Designing a minibinder against the ATP synthase F1 delta subunit

This site poses a problem of mixed chemistry. On a largely helical surface, leucine, valine, isoleucine and phenylalanine side chains lie among lysines, carboxylates and amides. A binder has to cover the nonpolar groups while leaving their polar neighbours either hydrogen-bonded or open to water. The target is the ATP synthase F1 subunit delta of Saccharicrinis aurantiacus, or possibly one domain of it.

Target sequence: MDYSLISVRYAKALYSLSIDKNISEKVNEDMQLIKEQYGNSNKLSEFLNSAVIPKNKKKKLFQDVFGEHVNEVTMKFLTMLVDNNREGMLQYITLDFIAMYKKEQQIKTVTLYTAILLDKEYIANIQSFLAKELKSIVELEVVVREHLIGGFMLMLDGKLIDTTISSKLKQIKKQLLS

Starting binder: MNIIEKRHKEFEEVMKKYNLKPLKFSVFEIDGSYLFVAKYKDKNGKLKLQFIEESPSEISDNFAEKLIKLL

In silico complex, binder last:
């Protein structure tokens, strides 16, 4: 059975619906919440994959766990998965949705390599600057490399960031140190 | 007090002892065994689920200890 194709189809359907209803951010938060529960325990997956647990109990679990926390569209989607015997794919559907949401929102992953440990205020200023310059939501990761020539290096999605952006950041660094 | 009520009370006592916010305690009977699902918020405010299985033939007084180990 090729779960990847079926999972993508369900994730795309939920994503498209969430865009049409203007709730994609809330549904993405719902997908993040579901993802976290899989990370906490393998028992959620075991419950949903059980052939002996009837549909009404699987639906009750979804209502008990998520009903007060997720959008009504998300809850209807979870119920529909049980009705279609696809609840066992929920973990993959969740991951596929999150990947689709990140791609559409153009969330940029930036890695800052630095020779010294930076305080939280400096990191927040860098994140705000990058979000403005890239016109995107930025996920900033900071990695310390003590022997880094030049004191810092920025990577955008695995590639060296535009020199113009690096130069502006060096100016901000000088202002904070003055 | 039946076993379900006893386990629910133990859940609430563990939550109070560890200063955690209980949200829901669910019970599913599956093939003669119980599956208890504890929903709570941890100290960081994150939603947590813990699943504890208990067979009627192996009912023990260690439910609270099992739950504590999963916190």

The binder has 71 residues and meets the target mainly through three strands. All structures and binding outcomes here are computed estimates, and none has been measured. Each mutant is built on and compared with the reference, meaning the best design so far.

1. E29→D shortens an acidic residue on the binder's first strand, whose backbone hydrogen-bonds to target K57. If this substitution is made, the target is predicted to find the binder an essentially unchanged partner. D29 keeps the same bond, probably because a main-chain interaction depends little on side-chain length. The starting design remains the reference.

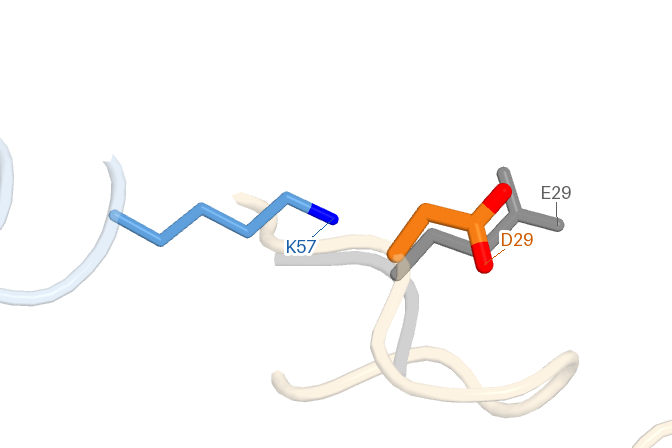
E29→D beside target K57, with the old side chain in gray, the new one in orange and target residues in blue. Dashes in these pictures mark polar contacts in a single prediction; the description keeps to bonds found in a majority of the models.

2. L35→I alters a second-strand residue that rests against target F47. Predicted binding improves greatly, and this mutant becomes the reference. I35 still touches F47, while binder I30 now reaches target K57, and binder K48 and the backbone of binder L47 gain contacts with target N40. Isoleucine branches at its beta carbon and favors strands, so it may seat the sheet better while keeping this position nonpolar.

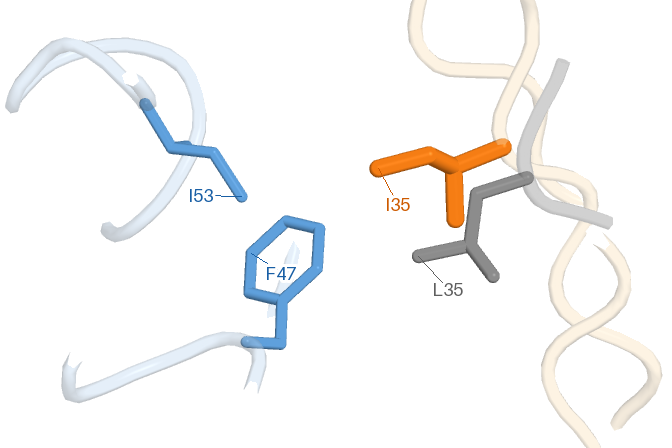
L35→I with target F47 and I53.

3. Q50→E and F51→L change neighbours on the third strand. Binder Q50 only grazes target N40 and N42, while binder F51 lies against target K43, L44, F47 and L61 and bonds to N42 through its backbone. The variant is predicted to be a much weaker binder than the reference and is dropped. It cannot be placed reliably on the target. Leucine may underfill the aromatic ring's space, but the new negative charge could also be responsible.

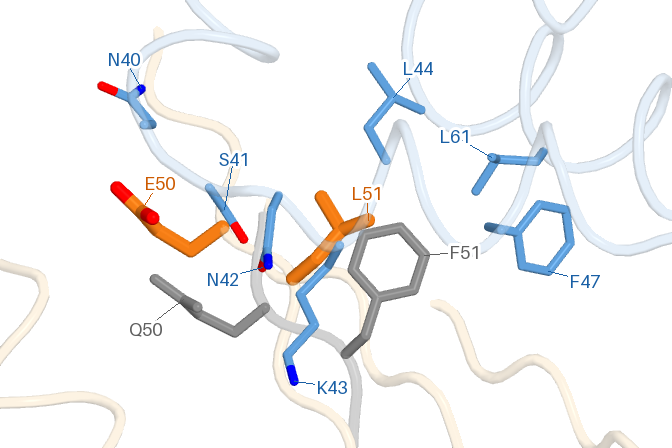
Q50→E and F51→L with target N40 through L44, F47 and L61.

4. L49→F and E53→Y put two aromatic rings on the third strand. Binder L49 touches target Q37, S41 and V65, and binder E53 forms a salt bridge with target K43. With both substitutions, the target is expected to find the binder a far looser partner, so neither is kept. No dependable complex emerges. Tyrosine cannot make the salt bridge and phenylalanine may fit poorly, though this pair does not separate the two effects.

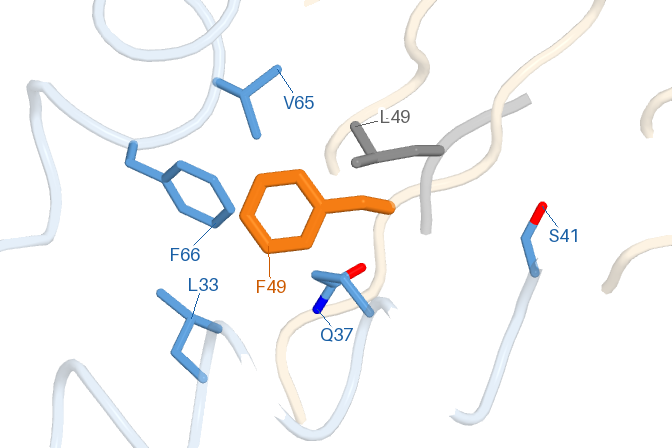
L49→F with target L33, Q37, S41, V65 and F66.

5. I35→Y and F51→Y replace binder residues that both touch target F47, with F51 also reaching target N42, K43, L44 and L61. Modelled binding worsens sharply, and the reference stands. Y35 still meets F47, but Y51 retains only K43 and L44. Binder L47 and K48 also lose contacts around target Q37 and N40. A hydroxyl may be costly in this nonpolar patch, or the bulk at 35 may displace the sheet.

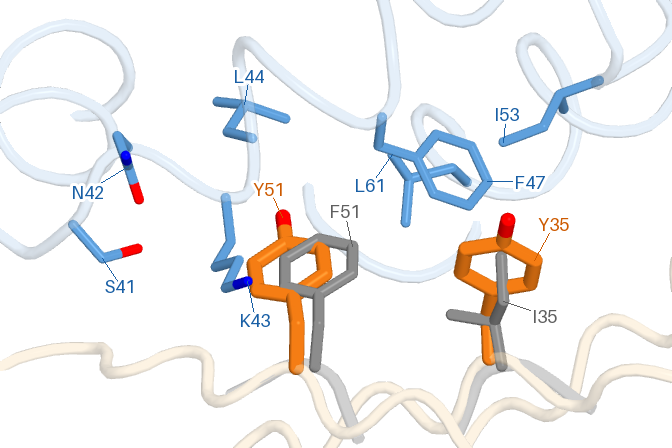
I35→Y and F51→Y with target residues including K43, L44, F47 and L61.

6. K24→Y and L47→K act on the first and third strands. Binder K24 leans on target D64, while binder L47 contacts target L33 and Q37 and makes backbone hydrogen bonds to Q37 and N40. This variant is computed to bind much more weakly than the reference and is set aside. Its position on the target is uncertain. Removing a positive charge near an aspartate and adding one beside a leucine are both plausible causes.

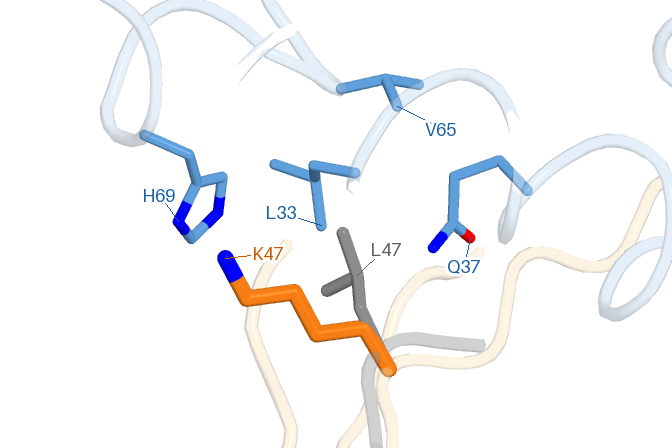
L47→K, overlaid on the reference pose, with target L33, Q37, V65 and H69.

7. Y34→N changes a second-strand binder residue that has no persistent contact with the target. If it is introduced, the target is predicted to find the binder a much looser partner, and Y34 stays. The mutant has no trustworthy binding mode, which direct contacts do not explain. The tyrosine may support the binder's own fold, a job for which the small, polar asparagine is poorly suited.

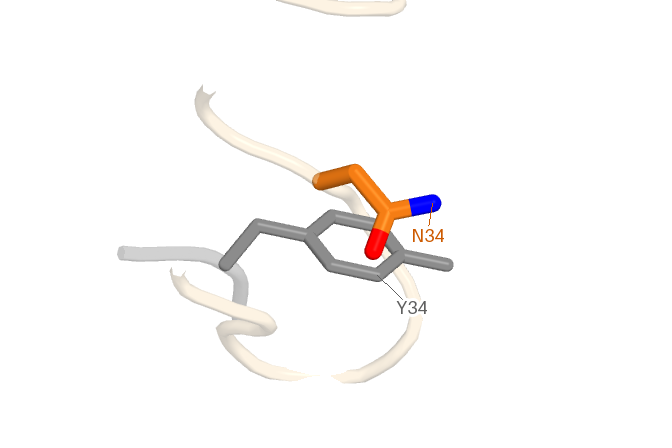
Y34→N, overlaid on the reference pose, with no target residue near enough to draw.

8. I30→A and K46→T shorten two binder side chains. I30 sits against target I53 and K57, whereas K46 just brushes target N40. Binding is predicted to worsen greatly, and the pair is discarded. The model no longer settles on a convincing complex. Alanine probably cannot cover the surface that isoleucine does, although the threonine may contribute to the loss.

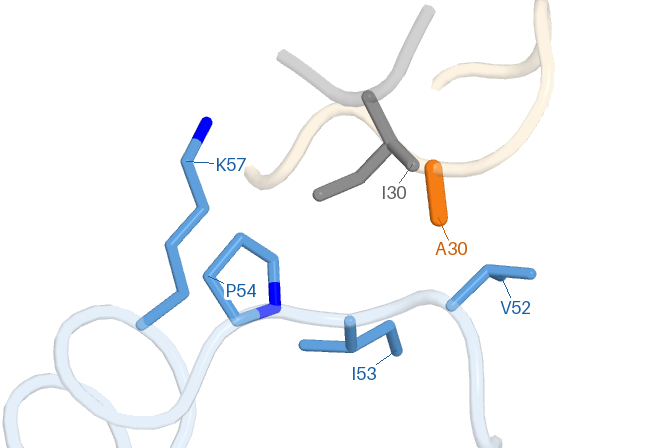
I30→A with target V52, I53, P54 and K57.

9. L47→Q and L49→V replace two third-strand leucines. Binder L47 meets target L33, Q37 and N40, and binder L49 meets target Q37, S41 and V65. The variant is expected to be a far weaker binder than the reference, which is retained. No reliable arrangement is found. Glutamine adds polarity and valine has less reach, so either might spoil the nonpolar cover around target Q37.

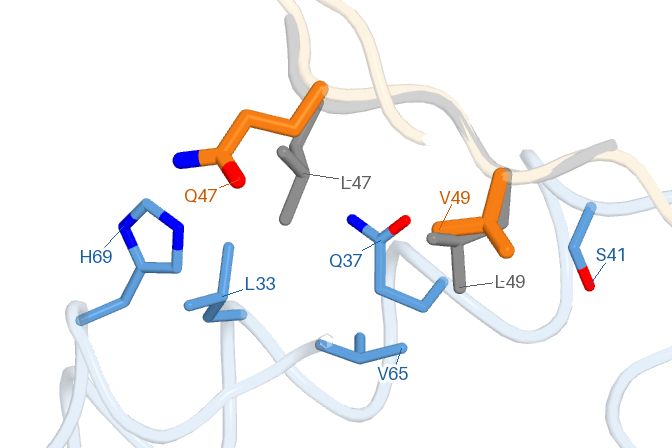
L47→Q and L49→V, overlaid on the reference pose, with target L33, Q37, S41, V65 and H69.

10. L49→F now appears alone, replacing the binder leucine that touches target Q37, S41 and V65. With this substitution, the target is predicted to find the binder a much looser partner, so leucine stays. F49 nevertheless keeps those contacts, adds target L44 and forms a backbone hydrogen bond to S41. The contacts do not account for the result, though a rigid ring may strain the fit. This substitution could by itself explain the predicted loss in mutant 4, leaving the effect of E53→Y unknown.

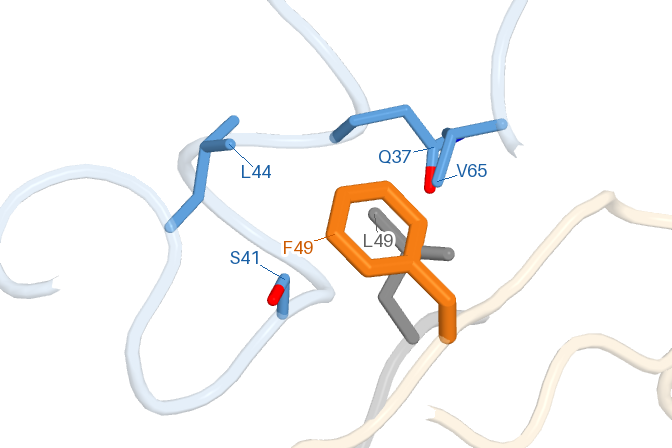
L49→F with target Q37, S41, L44 and V65.

11. F51→M and L70→H combine a strand change with one in the binder's second helix. F51 contacts target N42, K43, L44, F47 and L61, and L70 touches target N42. Computed binding worsens by a wide margin, and neither is carried forward. The binder shifts, with M51 now meeting target Q37, L44 and V65 and H70 making no lasting contact. Binder K24 gains a salt bridge to target D64, but binder F28, E29 and I30 all lose target K57. Flexible methionine may anchor the sheet less well than a ring, although histidine could share the responsibility.

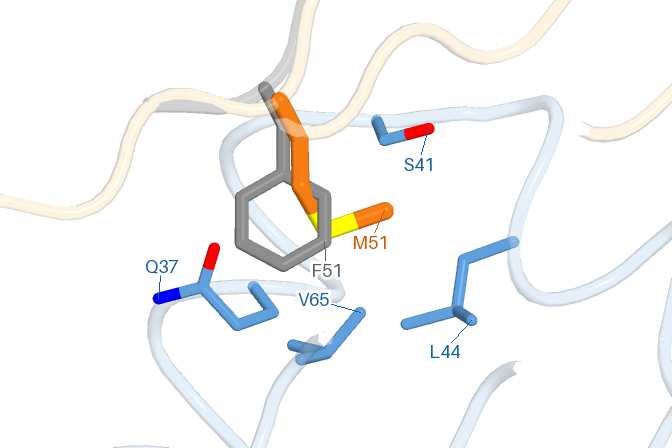
F51→M, with the reference overlaid on the mutant's pose, beside target Q37, S41, L44 and V65.

12. S26→H and Q50→R enlarge two binder residues. S26 hydrogen-bonds to target D64, and Q50 lightly touches target N40 and N42. The variant is predicted to bind far more weakly than the reference and is not kept. It has no well-defined placement. Histidine may be unable to reproduce serine's short hydrogen bond, and arginine may crowd the interface edge.

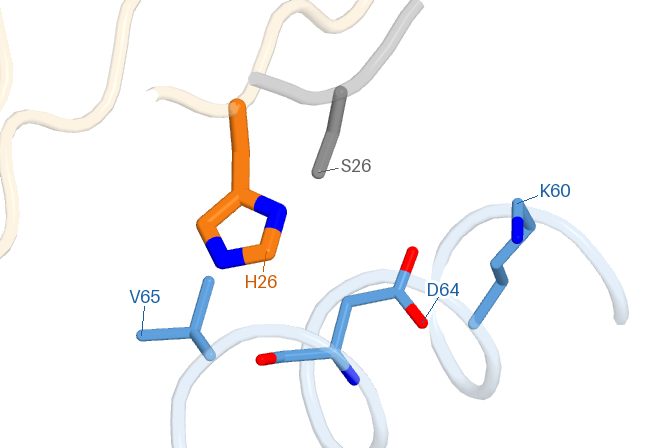
S26→H with target K60, D64 and V65.

13. S26→R and Q50→T revisit the binder serine bonded to target D64 and the glutamine skimming target N40 and N42. If both are made, the target is expected to find the binder a far looser partner, so the reference is unchanged. Again the complex is unresolved. Arginine could in principle pair with D64, so this result and the previous one suggest that size matters at 26. Both mutants also alter position 50, which keeps that inference tentative.

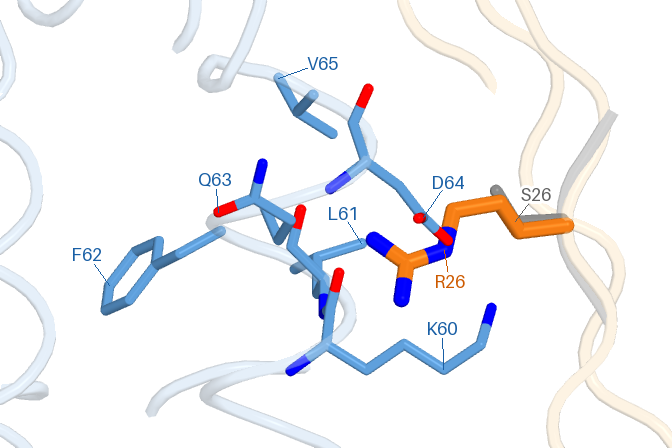
S26→R, overlaid on the reference pose, with target K60 through V65.

14. K41→L and Q50→A remove two polar binder side chains. K41, on the second strand, has no regular target contact, and Q50 grazes target N40 and N42. Predicted binding improves, and the mutant becomes the reference. L41 remains clear of the target, and A50 only brushes N42, so no new contact explains the gain. Leucine may steady the fold or alanine may relieve crowding, but neither is tested alone.

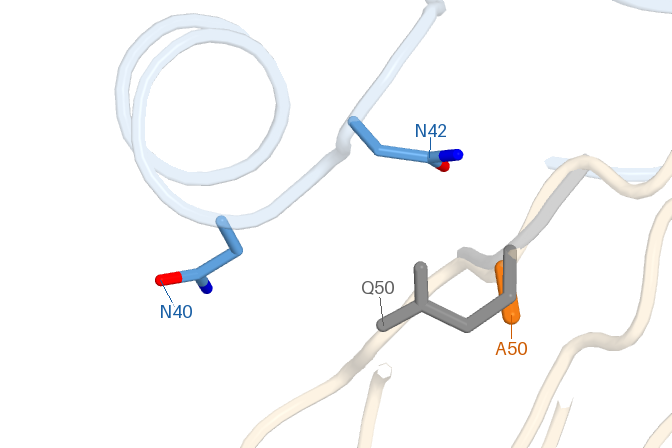
Q50→A with target N40 and N42.

15. F51→W and S55→K alter the third strand and a nearby binder loop. F51 lies against target K43, L44, F47 and L61 with a backbone bond to N42, while S55 has no sustained target contact. The variant is predicted to be a stronger binder than the reference and replaces it. W51 keeps that side-chain packing without the N42 bond, and K55 stays off the target. Binder S26 gains packing against target D64, while binder L47, K48 and L70 lose packing against target Q37, N40 and N42, respectively. The broad indole may cover the patch more fully, though an indirect benefit from lysine cannot be excluded.

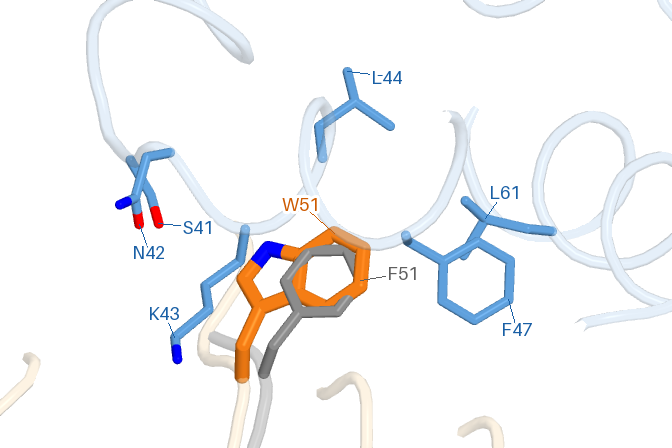
F51→W with target S41 through L44, F47 and L61.

16. E29→P and K46→Y replace the binder glutamate whose backbone bonds to target K57 and a lysine that now grazes target E36. With this pair, the target is predicted to find the binder a much looser partner, and the reference stands. P29 only skims target F47 and I53, and Y46 makes no consistent contact. Binder F28 and I30 lose target K57, and binder V37 loses target L61, despite new contacts with target D64 and E46. Unlike aspartate, proline lacks a backbone NH and restricts the chain, so it probably distorts the strand, although tyrosine's share is unknown.

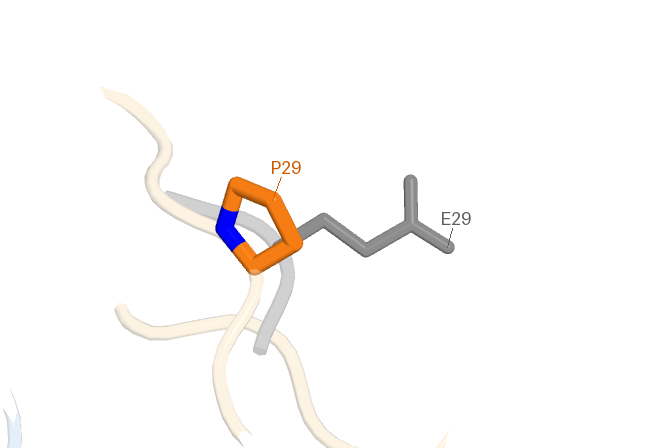
E29→P, with the reference overlaid on the mutant's pose and no target residue close enough to show.

17. K39→M removes the charge from a second-strand binder residue that lies against target V65 and hydrogen-bonds to target H69 and the backbone of D64 and V65. Modelled binding worsens greatly, so lysine is kept. M39 preserves the V65 packing but none of the hydrogen bonds, and binder L47 loses target H69. A new salt bridge from binder K24 to target D64 does not appear to compensate. The lysine's amino group likely matters because it satisfies backbone carbonyls at the end of a target helix.

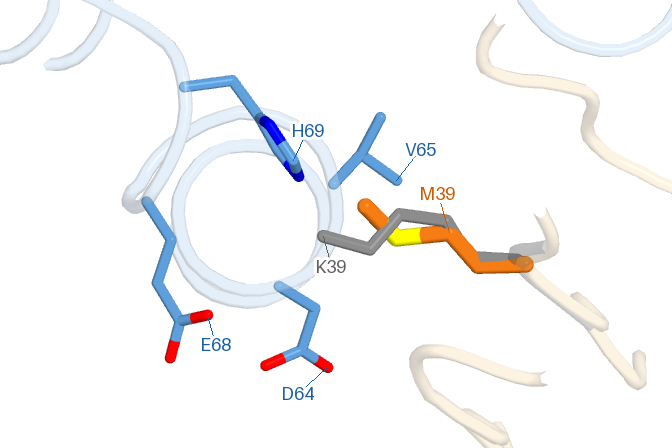
K39→M with target D64, V65, E68 and H69.

The best design overall is mutant 15, which carries L35→I, K41→L, Q50→A, F51→W and S55→K. It is predicted to bind far better than the starting design, and its interface is modelled with confidence.

Final binder: MNIIEKRHKEFEEVMKKYNLKPLKFSVFEIDGSYIFVAKYLDKNGKLKLAWIEEKPSEISDNFAEKLIKLL

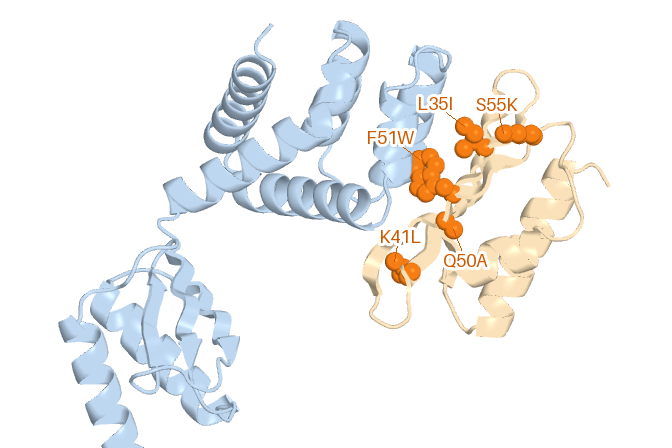
The final complex, with the target in pale blue, the binder in pale orange and side chains that differ from the start as orange spheres.

The predictions favor a sheet that lays well-fitted nonpolar side chains across target L44, F47, I53, L61 and V65. On the binder, this means isoleucine at 35, leucine at 49 and a large hydrophobic aromatic at 51, where the best design has tryptophan. Binder F28 and V37 complete the cover over target L61 but are never varied. Binder I30 and L47 also seem worth keeping, on evidence from paired substitutions.

At the polar rim, the predictions favor lysine at binder 39 for target H69 and the backbone of D64 and V65. More tentatively, they favor serine at 26 for target D64 and alanine at 50. Binder 29 accepts glutamate or aspartate, both of which keep the backbone bond to target K57.

The clearest substitutions to avoid are Y34→N, K39→M and L49→F, each of which alone causes a large predicted loss. Proline at 29, bulk at 26, polar replacements at 47, and tyrosine at 35 or 51 are also suspect, though each appears only alongside another substitution.